# Substitutions at a nanobody interface with an archaeal glutaredoxin

The nanobody covers a patch of an archaeal glutaredoxin made of a loop, a β-strand and a neighboring helix. The loop and strand offer backbone groups for hydrogen bonding, while the helix presents acidic side chains beside hydrophobic ones. Every structure and every effect on binding described here comes from computation rather than experiment.

Target sequence: MSRRVNILLQKDKVDFVLFATSTCPFCHKAKNLLSQSKLSWKSHDVRKNQKLQMEVIQMTGQRTVPAVFDTRGETPQFIGGFDDLHEFLRIEFGGEKKRGFLARFFGF

Starting binder sequence: EVQLVESGGGVVQPGGSLRLSCVASRISVSTNTMAWYRQTPGNQRDWLATILKSGNRVYADSVKGRFTVSRDNAKNTVYLQMNSLRPEDTALYYCRDEKDGYWGQGTLVTVSS

This is the structural model for those sequences.
């Protein structure tokens, strides 16, 4: 059932894979956050691909875009939407040196 | 003010299972990102698993497929279910409130034949 999603999650050697649409403001925010964090990413548009969109929803339980996966490890894992990605990266880059950088980057 | 109390550690044989508990006070586990870490002597604490505010769960590669983080909002408790335990899982296990960085005291897990 998740065959399309799994192929796309493994297709490119990037840090993160997003399922998104071109007109989605939070999708743009997620891409900008990843780029500014120096993390590579690939985005797949679900607007005109109902089967892909349904697979993403069935796999993750999330009906909204962006749907963001961490693909850095041996198996991909679902992070969530923009708010989840923002929280996850804040924690990952936590620490006194990196806290100052992340605060400026995220508008703190 | 925040207190996190871990329990459920003990001695277990390889291949065994344990469920760790982290009871929180003065925060709600349902609205805070909570995480599990472990530490061996002379080393920094290693991140293991996080349950995000959304309920989404993320794992370190070393424990993915063997450990499961969850929470019970009624008991204000976070759990770490640890299956297929290995000798290298022997460590002091901590939960952490990732919002404000509070740590529990730890609970010892020993995996030994």
């Amino acid at each position: 059932m998740s065959r399309r999603v799994n192929i796309l999650l493994q297709k490119d050697k990037v840090d993160f894979v997003l399922f998104a649409t071109s007109t989605c403001p939070f999708c743009h925010k997620a891409k900008n956050l990843l780029s500014q964090s120096k993390l590579s990413w690939k985005s797949h548009d679900v607007r005109k691909n109902q089967k892909l969109q349904m697979e993403v929803i069935q796999m993750t339980g999330q009906r909204t875009v962006p749907a963001v996966f961490d693909t850095r490890g041996e198996t991909p894992q679902f992070i969530g939407g923009f708010d989840d990605l923002h929280e996850f990266l804040r924690i990952e880059f936590g620490g006194e040196k990196k806290r100052g950088f992340l605060a400026r980057f995220f508008g703190f | 003010e925040v207190q996190l109390v871990e329990s459920g550690g003990g001695v277990v044989q390889p291949g065994g299972s344990l469920r760790l508990s982290c009871v929180a006070s003065r925060i709600s586990v349902s609205t805070n990102t909570m995480a599990w870490y472990r530490q061996t002597p002379g080393n920094q604490r290693d991140w293991l698993a996080t349950i995000l505010k959304s309920g989404n769960r993320v794992y370190a590669d070393s424990v993915k497929g063997r450990f499961t983080v969850s929470r019970d909002n009624a008991k204000n408790t976070v759990y770490l279910q640890m299956n297929s335990l290995r000798p290298e899982d022997t460590a002091l296990y901590y939960c952490r409130d990732e919002k404000d960085g509070y740590w529990g005291q730890g609970t010892l897990v020993t995996v030994s034949s």

Numbering is sequential along each chain and follows no antibody scheme. Initially, the binder's CDR2 runs along the target strand and reaches the helix, CDR1 and CDR3 also meet the helix, and framework residues Asp61 and Lys64 hydrogen-bond to the loop. Each variant is made from, and compared with, the best design so far, called the baseline.

## CDR2 along the target strand and helix

The CDR2 substitution p.Val58Tyr is predicted to be damaging. In the baseline, binder Val58 rests against target Gln77, Ile79 and Phe88, where strand and helix meet. The variant cannot be placed reliably on the target, so its contacts are unknown, but a tyrosine ring may be too large for a site that accommodates valine.

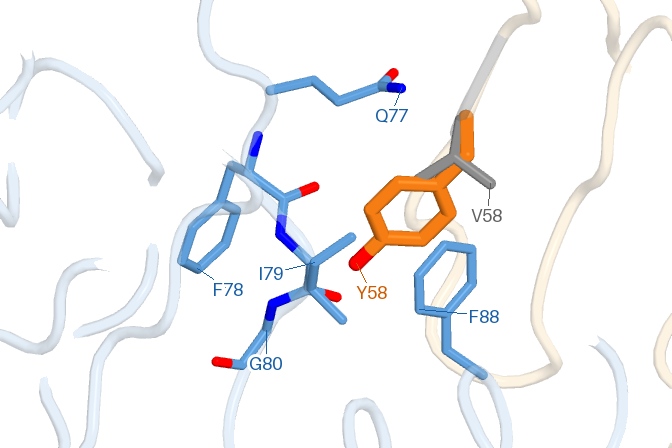
The p.Val58Tyr variant is laid onto the baseline pose, with the old side chain gray, the new one orange and target residues, including Gln77, Ile79 and Phe88, blue. Each close-up shows one of several predicted models, with close polar atoms joined by dashes; the description keeps to bonds found in a majority of the models.

At the next position, p.Tyr59Asn is predicted to be strongly damaging. Binder Tyr59 hydrogen-bonds to target Gln77 through its backbone, and no dependable complex emerges with asparagine. Since asparagine has the same backbone groups, the ring may matter indirectly, perhaps by holding this stretch of the binder in shape.

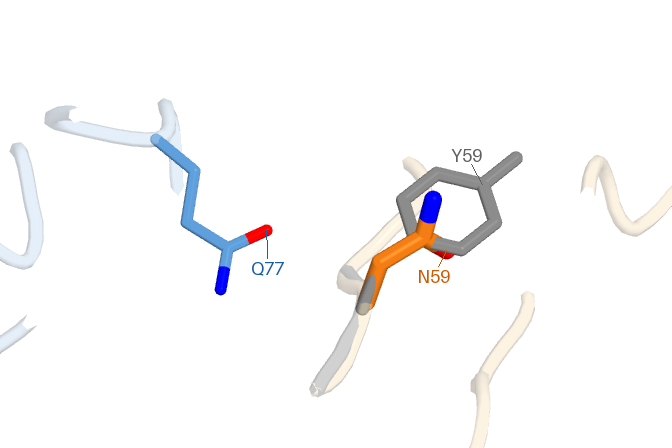
The p.Tyr59Asn variant is overlaid on the baseline pose beside target Gln77.

A strongly damaging effect is also predicted for p.Tyr59Ser. The binding mode becomes uncertain, and with it the backbone hydrogen bond to target Gln77. Serine, like asparagine, is small and polar, which supports the inference that this position needs the bulk of tyrosine.

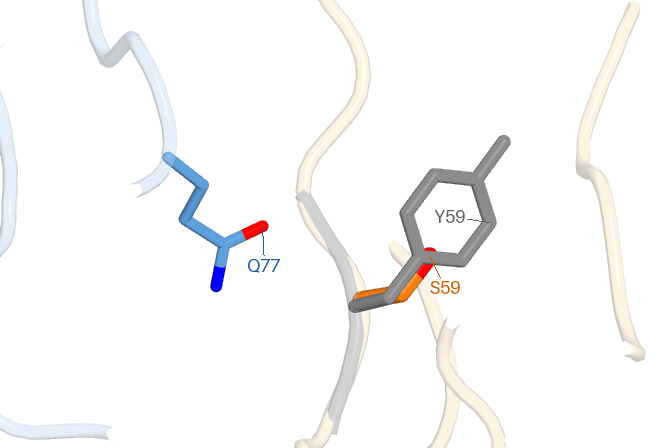
Target Gln77 is shown with p.Tyr59Ser laid onto the baseline pose.

Earlier in CDR2, p.Asn56Lys is predicted to be severely damaging. Binder Asn56 lies against target Phe78 and hydrogen-bonds to the backbone of Ile79, whereas the lysine variant has no well-defined placement. A short, neutral amide suits close approach to a strand backbone, and a long, charged side chain probably cannot reproduce that geometry.

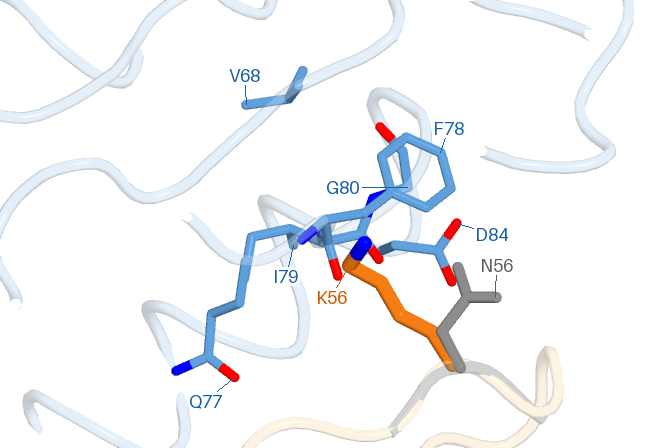
The p.Asn56Lys variant is superposed on the baseline pose near target residues including Phe78, Ile79 and Gly80.

For p.Val58Ser, the predicted effect is strongly damaging. Serine offers little of the nonpolar surface with which binder Val58 meets target Gln77, Ile79 and Phe88, and the modelled complex is unreliable. Together with the tyrosine variant, this suggests a preference for a compact hydrophobic side chain.

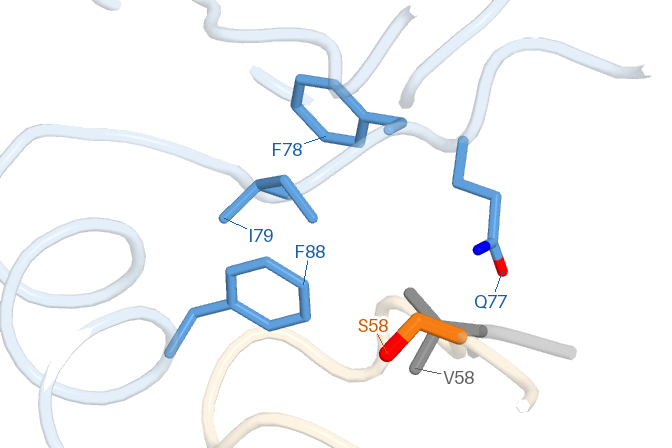
The p.Val58Ser substitution is shown with target Gln77, Phe78, Ile79 and Phe88.

The CDR2 variant p.Ser54Lys is predicted to be tolerated, with essentially no change. The hydrogen bond from binder Ser54 to target Asp84 gives way to packing and a salt bridge with the same residue. The binder also sits differently, so the new charge pair may be offset by other adjustments. The starting design remains the baseline.

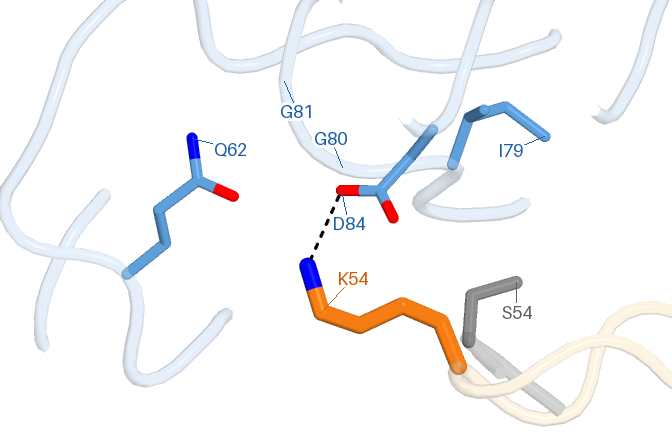
For p.Ser54Lys, the earlier binder is laid onto the new pose, with target Gln62, Ile79, Gly80, Gly81 and Asp84 drawn.

## CDR3 and CDR1 near the target helix

At the base of CDR3, p.Arg96Lys is predicted to be strongly advantageous. Neither arginine nor lysine at this binder position touches the target consistently, so the contacts do not explain the gain. Lysine keeps the positive charge with a smaller terminal group, and an indirect effect on the binder's loops is possible. This variant becomes the baseline.

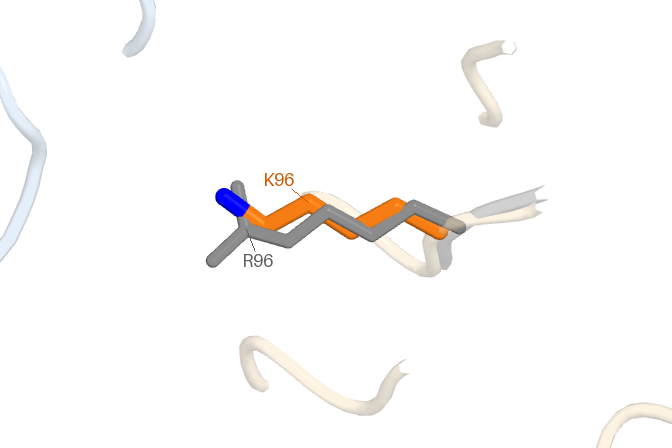
The p.Arg96Lys substitution is shown, with no target residue near enough to be drawn.

On this background, p.Thr33Ser in CDR1 is predicted to be damaging. Binder Thr33 hydrogen-bonds to target Glu87 and nestles against Glu87 and Ile91. Serine only grazes Glu87, and the binder adopts a different pose. In this setting, threonine's methyl group may help seat the hydroxyl against the helix, and Thr33 is retained.

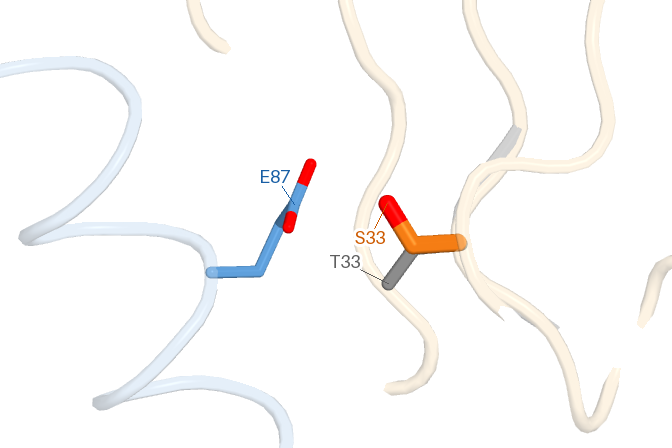
For p.Thr33Ser, the earlier binder is overlaid on the new pose beside target Glu87.

The CDR3 substitution p.Lys99Asp is predicted to be advantageous. Binder Lys99 has no persistent target contact, whereas Asp99 forms a salt bridge with target Arg90. The backbone of binder Lys53 also gains a hydrogen bond to target Glu87. Reversing the charge plausibly helps by giving the arginine a complementary partner. The baseline now carries p.Arg96Lys/p.Lys99Asp.

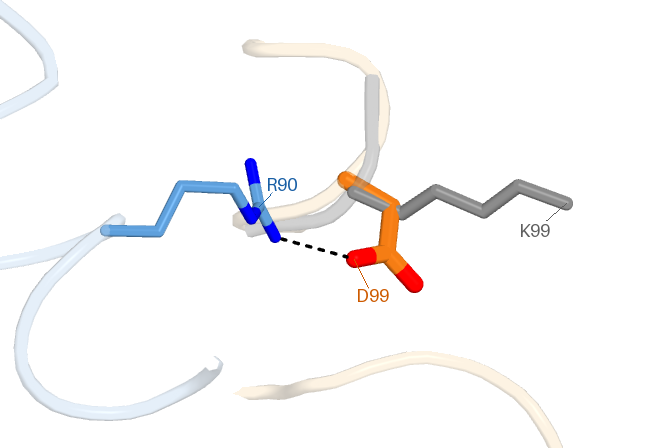
The p.Lys99Asp substitution is shown with target Arg90.

Introduced into this new baseline, p.Thr33Ser is predicted to be tolerated, with no clear gain, and is not adopted. Serine keeps the hydrogen bond to target Glu87 but loses the packing against Glu87 and Ile91, while binder Asp99 comes close to the like-charged Glu87. The cost of removing the methyl group thus seems to depend on the background, perhaps on whether the hydrogen bond survives.

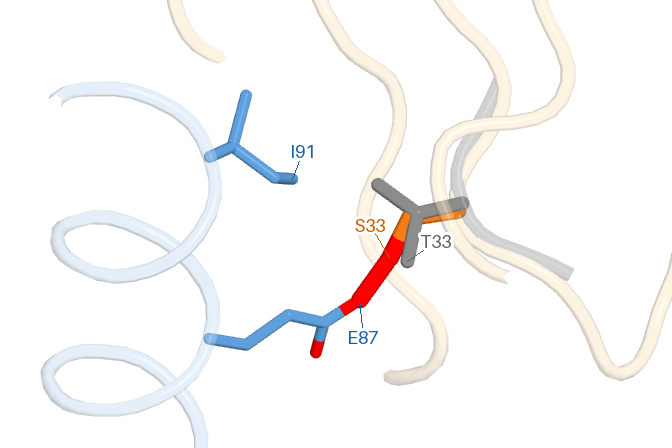
Target Glu87 and Ile91 are drawn beside p.Thr33Ser.

## Side chains in and around the CDR2 and CDR1 footprint

Back along the target strand, p.Tyr59Trp is predicted to be damaging. Tryptophan preserves the backbone hydrogen bond to target Gln77, but neighboring binder Val58 loses its contact with target Ile79. An aromatic ring appears to support this segment better than asparagine or serine does on the earlier baseline, although the larger indole may disturb the packing beside it.

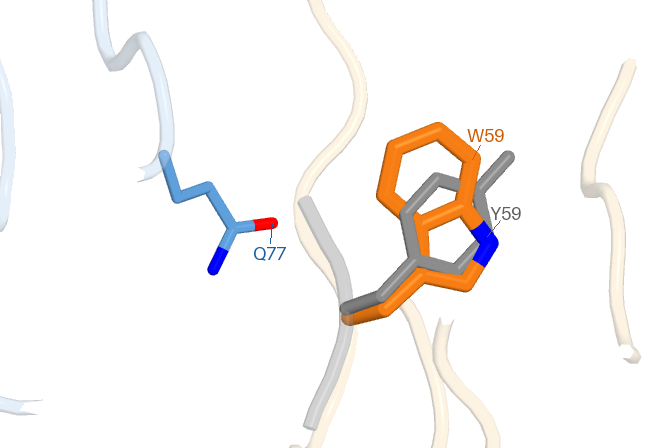
The p.Tyr59Trp substitution is shown with target Gln77.

The CDR2 substitution p.Arg57Gln is predicted to be tolerated, leaving the baseline in place. Both arginine and glutamine make only glancing contact with target Gln77 and Phe78. The positive charge therefore seems to contribute little, even though it lies between two sensitive binder positions.

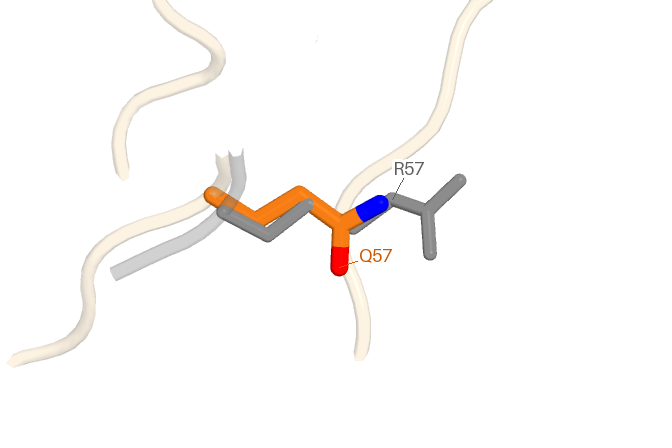
The p.Arg57Gln substitution appears without target residues, none being close enough to draw.

In CDR1, p.Ser30Gly is predicted to be neutral and is not carried forward. Binder position 30 has no lasting contact with the target before or after the change, consistent with a dispensable hydroxyl. Any flexibility that glycine adds has no evident effect.

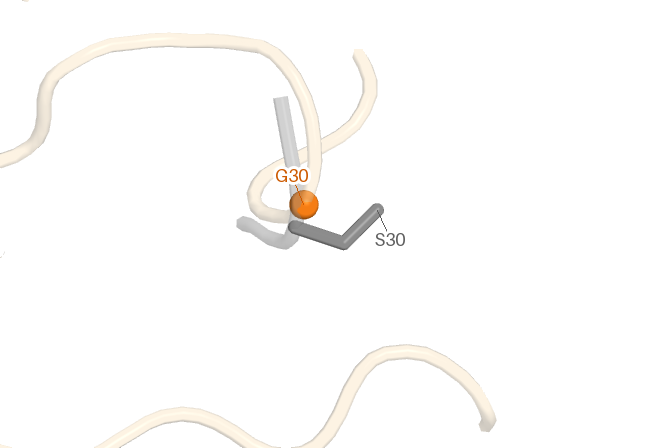
The p.Ser30Gly substitution is shown, with no target residue within drawing range.

The CDR2 variant p.Lys53Tyr is predicted to be severely damaging. Binder Lys53 leans on target Glu87 and hydrogen-bonds to it through the backbone, while the tyrosine variant yields no trustworthy arrangement. A flexible, positively charged side chain may suit this acidic part of the helix better than a rigid, neutral ring, although no salt bridge is modelled for Lys53.

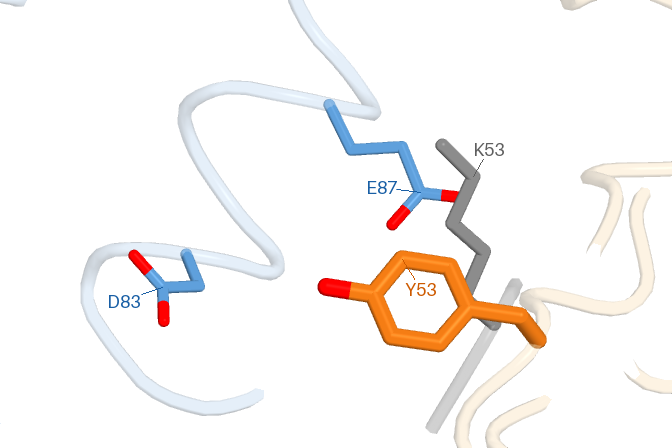
The p.Lys53Tyr variant is laid onto the baseline pose near target Asp83 and Glu87.

One residue along, p.Ser54Thr is predicted to be strongly damaging. Threonine keeps the hydrogen bond to target Asp84 and adds packing against it. However, binder Thr33 and Leu52 no longer rest on target Glu87, and the backbone bond from binder Lys53 to Glu87 is lost. Because the longer, unbranched lysine is tolerated in the starting design, branching next to the backbone is a likelier cause than size alone.

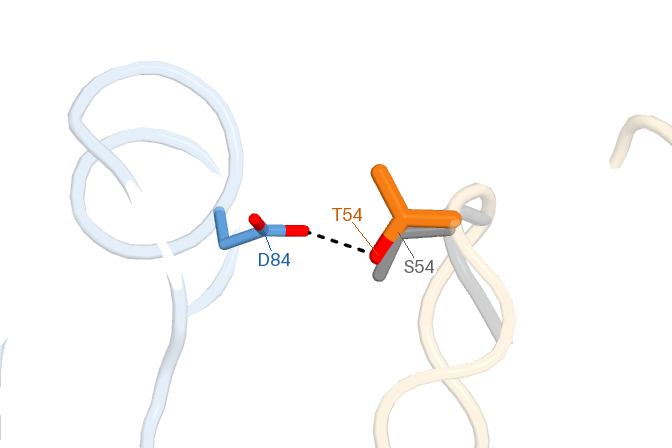
The p.Ser54Thr substitution is shown with target Asp84.

A severely damaging outcome is predicted for p.Asn56Asp. Binder Asn56 hydrogen-bonds to the backbone of target Ile79, and the variant's position on the target is unresolved. Aspartate has nearly the same shape, but it lacks the amide's hydrogen-bond donor and brings negative charge toward target Asp84. With lysine also disfavored, the neutral amide appears to be what this site requires.

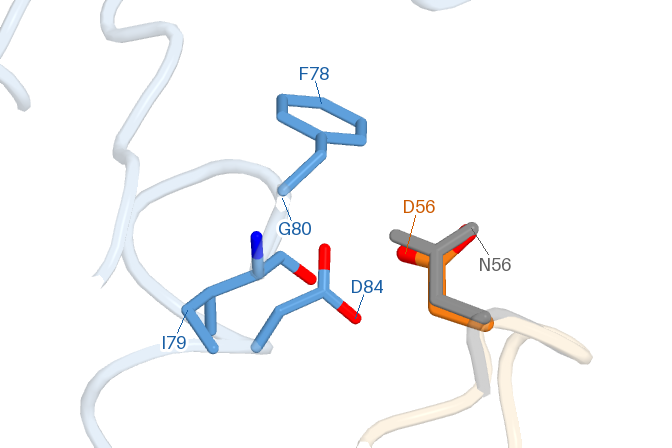
The p.Asn56Asp variant is overlaid on the baseline pose with target Phe78, Ile79, Gly80 and Asp84.

The substitution p.Lys53Gly is predicted to be strongly damaging. Glycine could in principle keep the backbone hydrogen bond to target Glu87, but it has no side chain to lay against that residue and may loosen CDR2. No reliable complex is available to test this explanation. As with tyrosine, the result suggests that the lysine side chain itself matters.

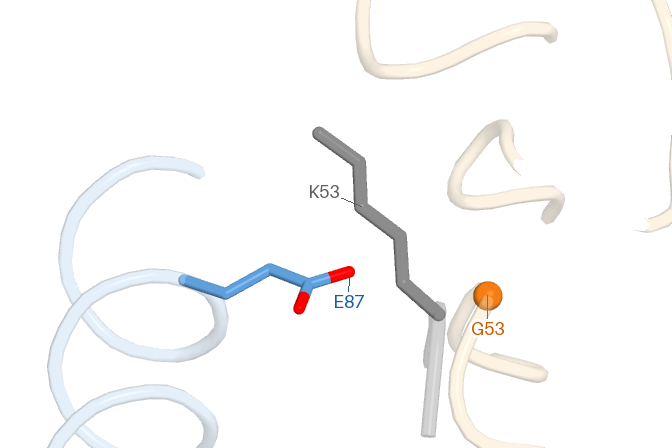
Target Glu87 is shown with p.Lys53Gly laid onto the baseline pose.

In CDR1, p.Thr33Glu is predicted to be severely damaging. Binder Thr33 hydrogen-bonds to target Glu87 and fits against Glu87 and Ile91, whereas the glutamate variant cannot be positioned with confidence. A longer, acidic side chain would probably crowd the helix and repel Glu87, which could explain why it costs more than serine on either background.

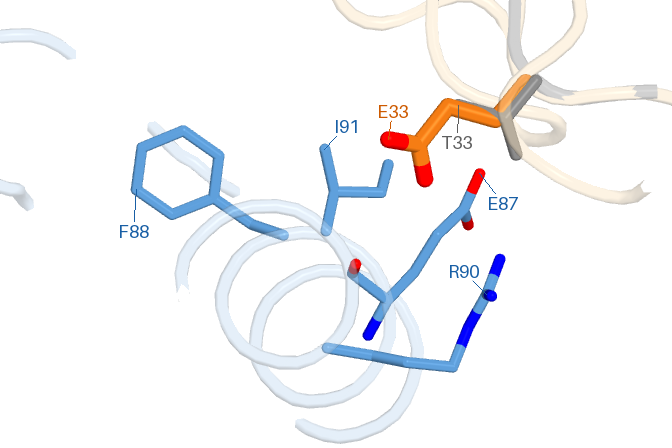
The p.Thr33Glu variant is superposed on the baseline pose with target Glu87, Phe88, Arg90 and Ile91.

## The interface as a whole

The best design is p.Arg96Lys/p.Lys99Asp, a combination predicted to be strongly advantageous relative to the starting nanobody. Its interface is modelled with moderate confidence.

Final binder sequence: EVQLVESGGGVVQPGGSLRLSCVASRISVSTNTMAWYRQTPGNQRDWLATILKSGNRVYADSVKGRFTVSRDNAKNTVYLQMNSLRPEDTALYYCKDEDDGYWGQGTLVTVSS

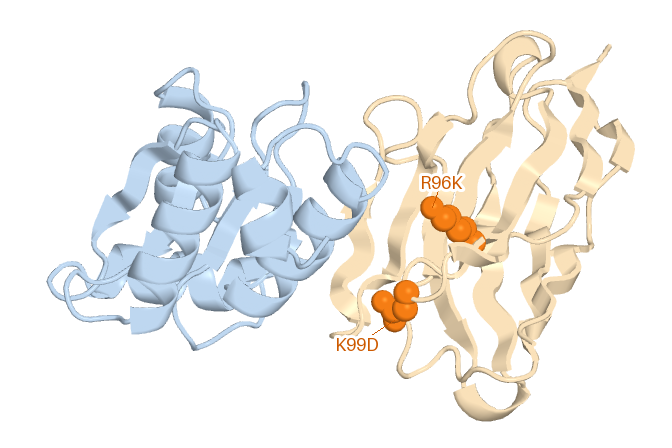
The whole final complex is shown with the target pale blue, the binder pale orange and the side chains changed by p.Arg96Lys/p.Lys99Asp as orange spheres.

The predictions favor a binder whose CDR2 spans the target's strand and helix. Along the strand, they favor a neutral amide at binder position 56 for the backbone of target Ile79, a compact hydrophobic residue at 58 against target Gln77, Ile79 and Phe88, and tyrosine at 59. At the helix, they favor binder Thr33 and Lys53 against target Glu87, an unbranched residue such as serine at 54 facing target Asp84, and aspartate at 99 paired with target Arg90. Lysine is preferred to arginine at binder position 96 despite making no steady contact. Binder Leu52, Asp61, Lys64 and Glu98 also meet the target but remain untested, while positions 30 and 57 each accept the one replacement tried.

Within the binder, the predictions disfavor charge at 56, a bulky or small polar residue at 58, small polar residues or tryptophan at 59, tyrosine or glycine at 53, threonine at 54 and glutamate at 33. They also argue against adding a local contact at the expense of the network around target Glu87.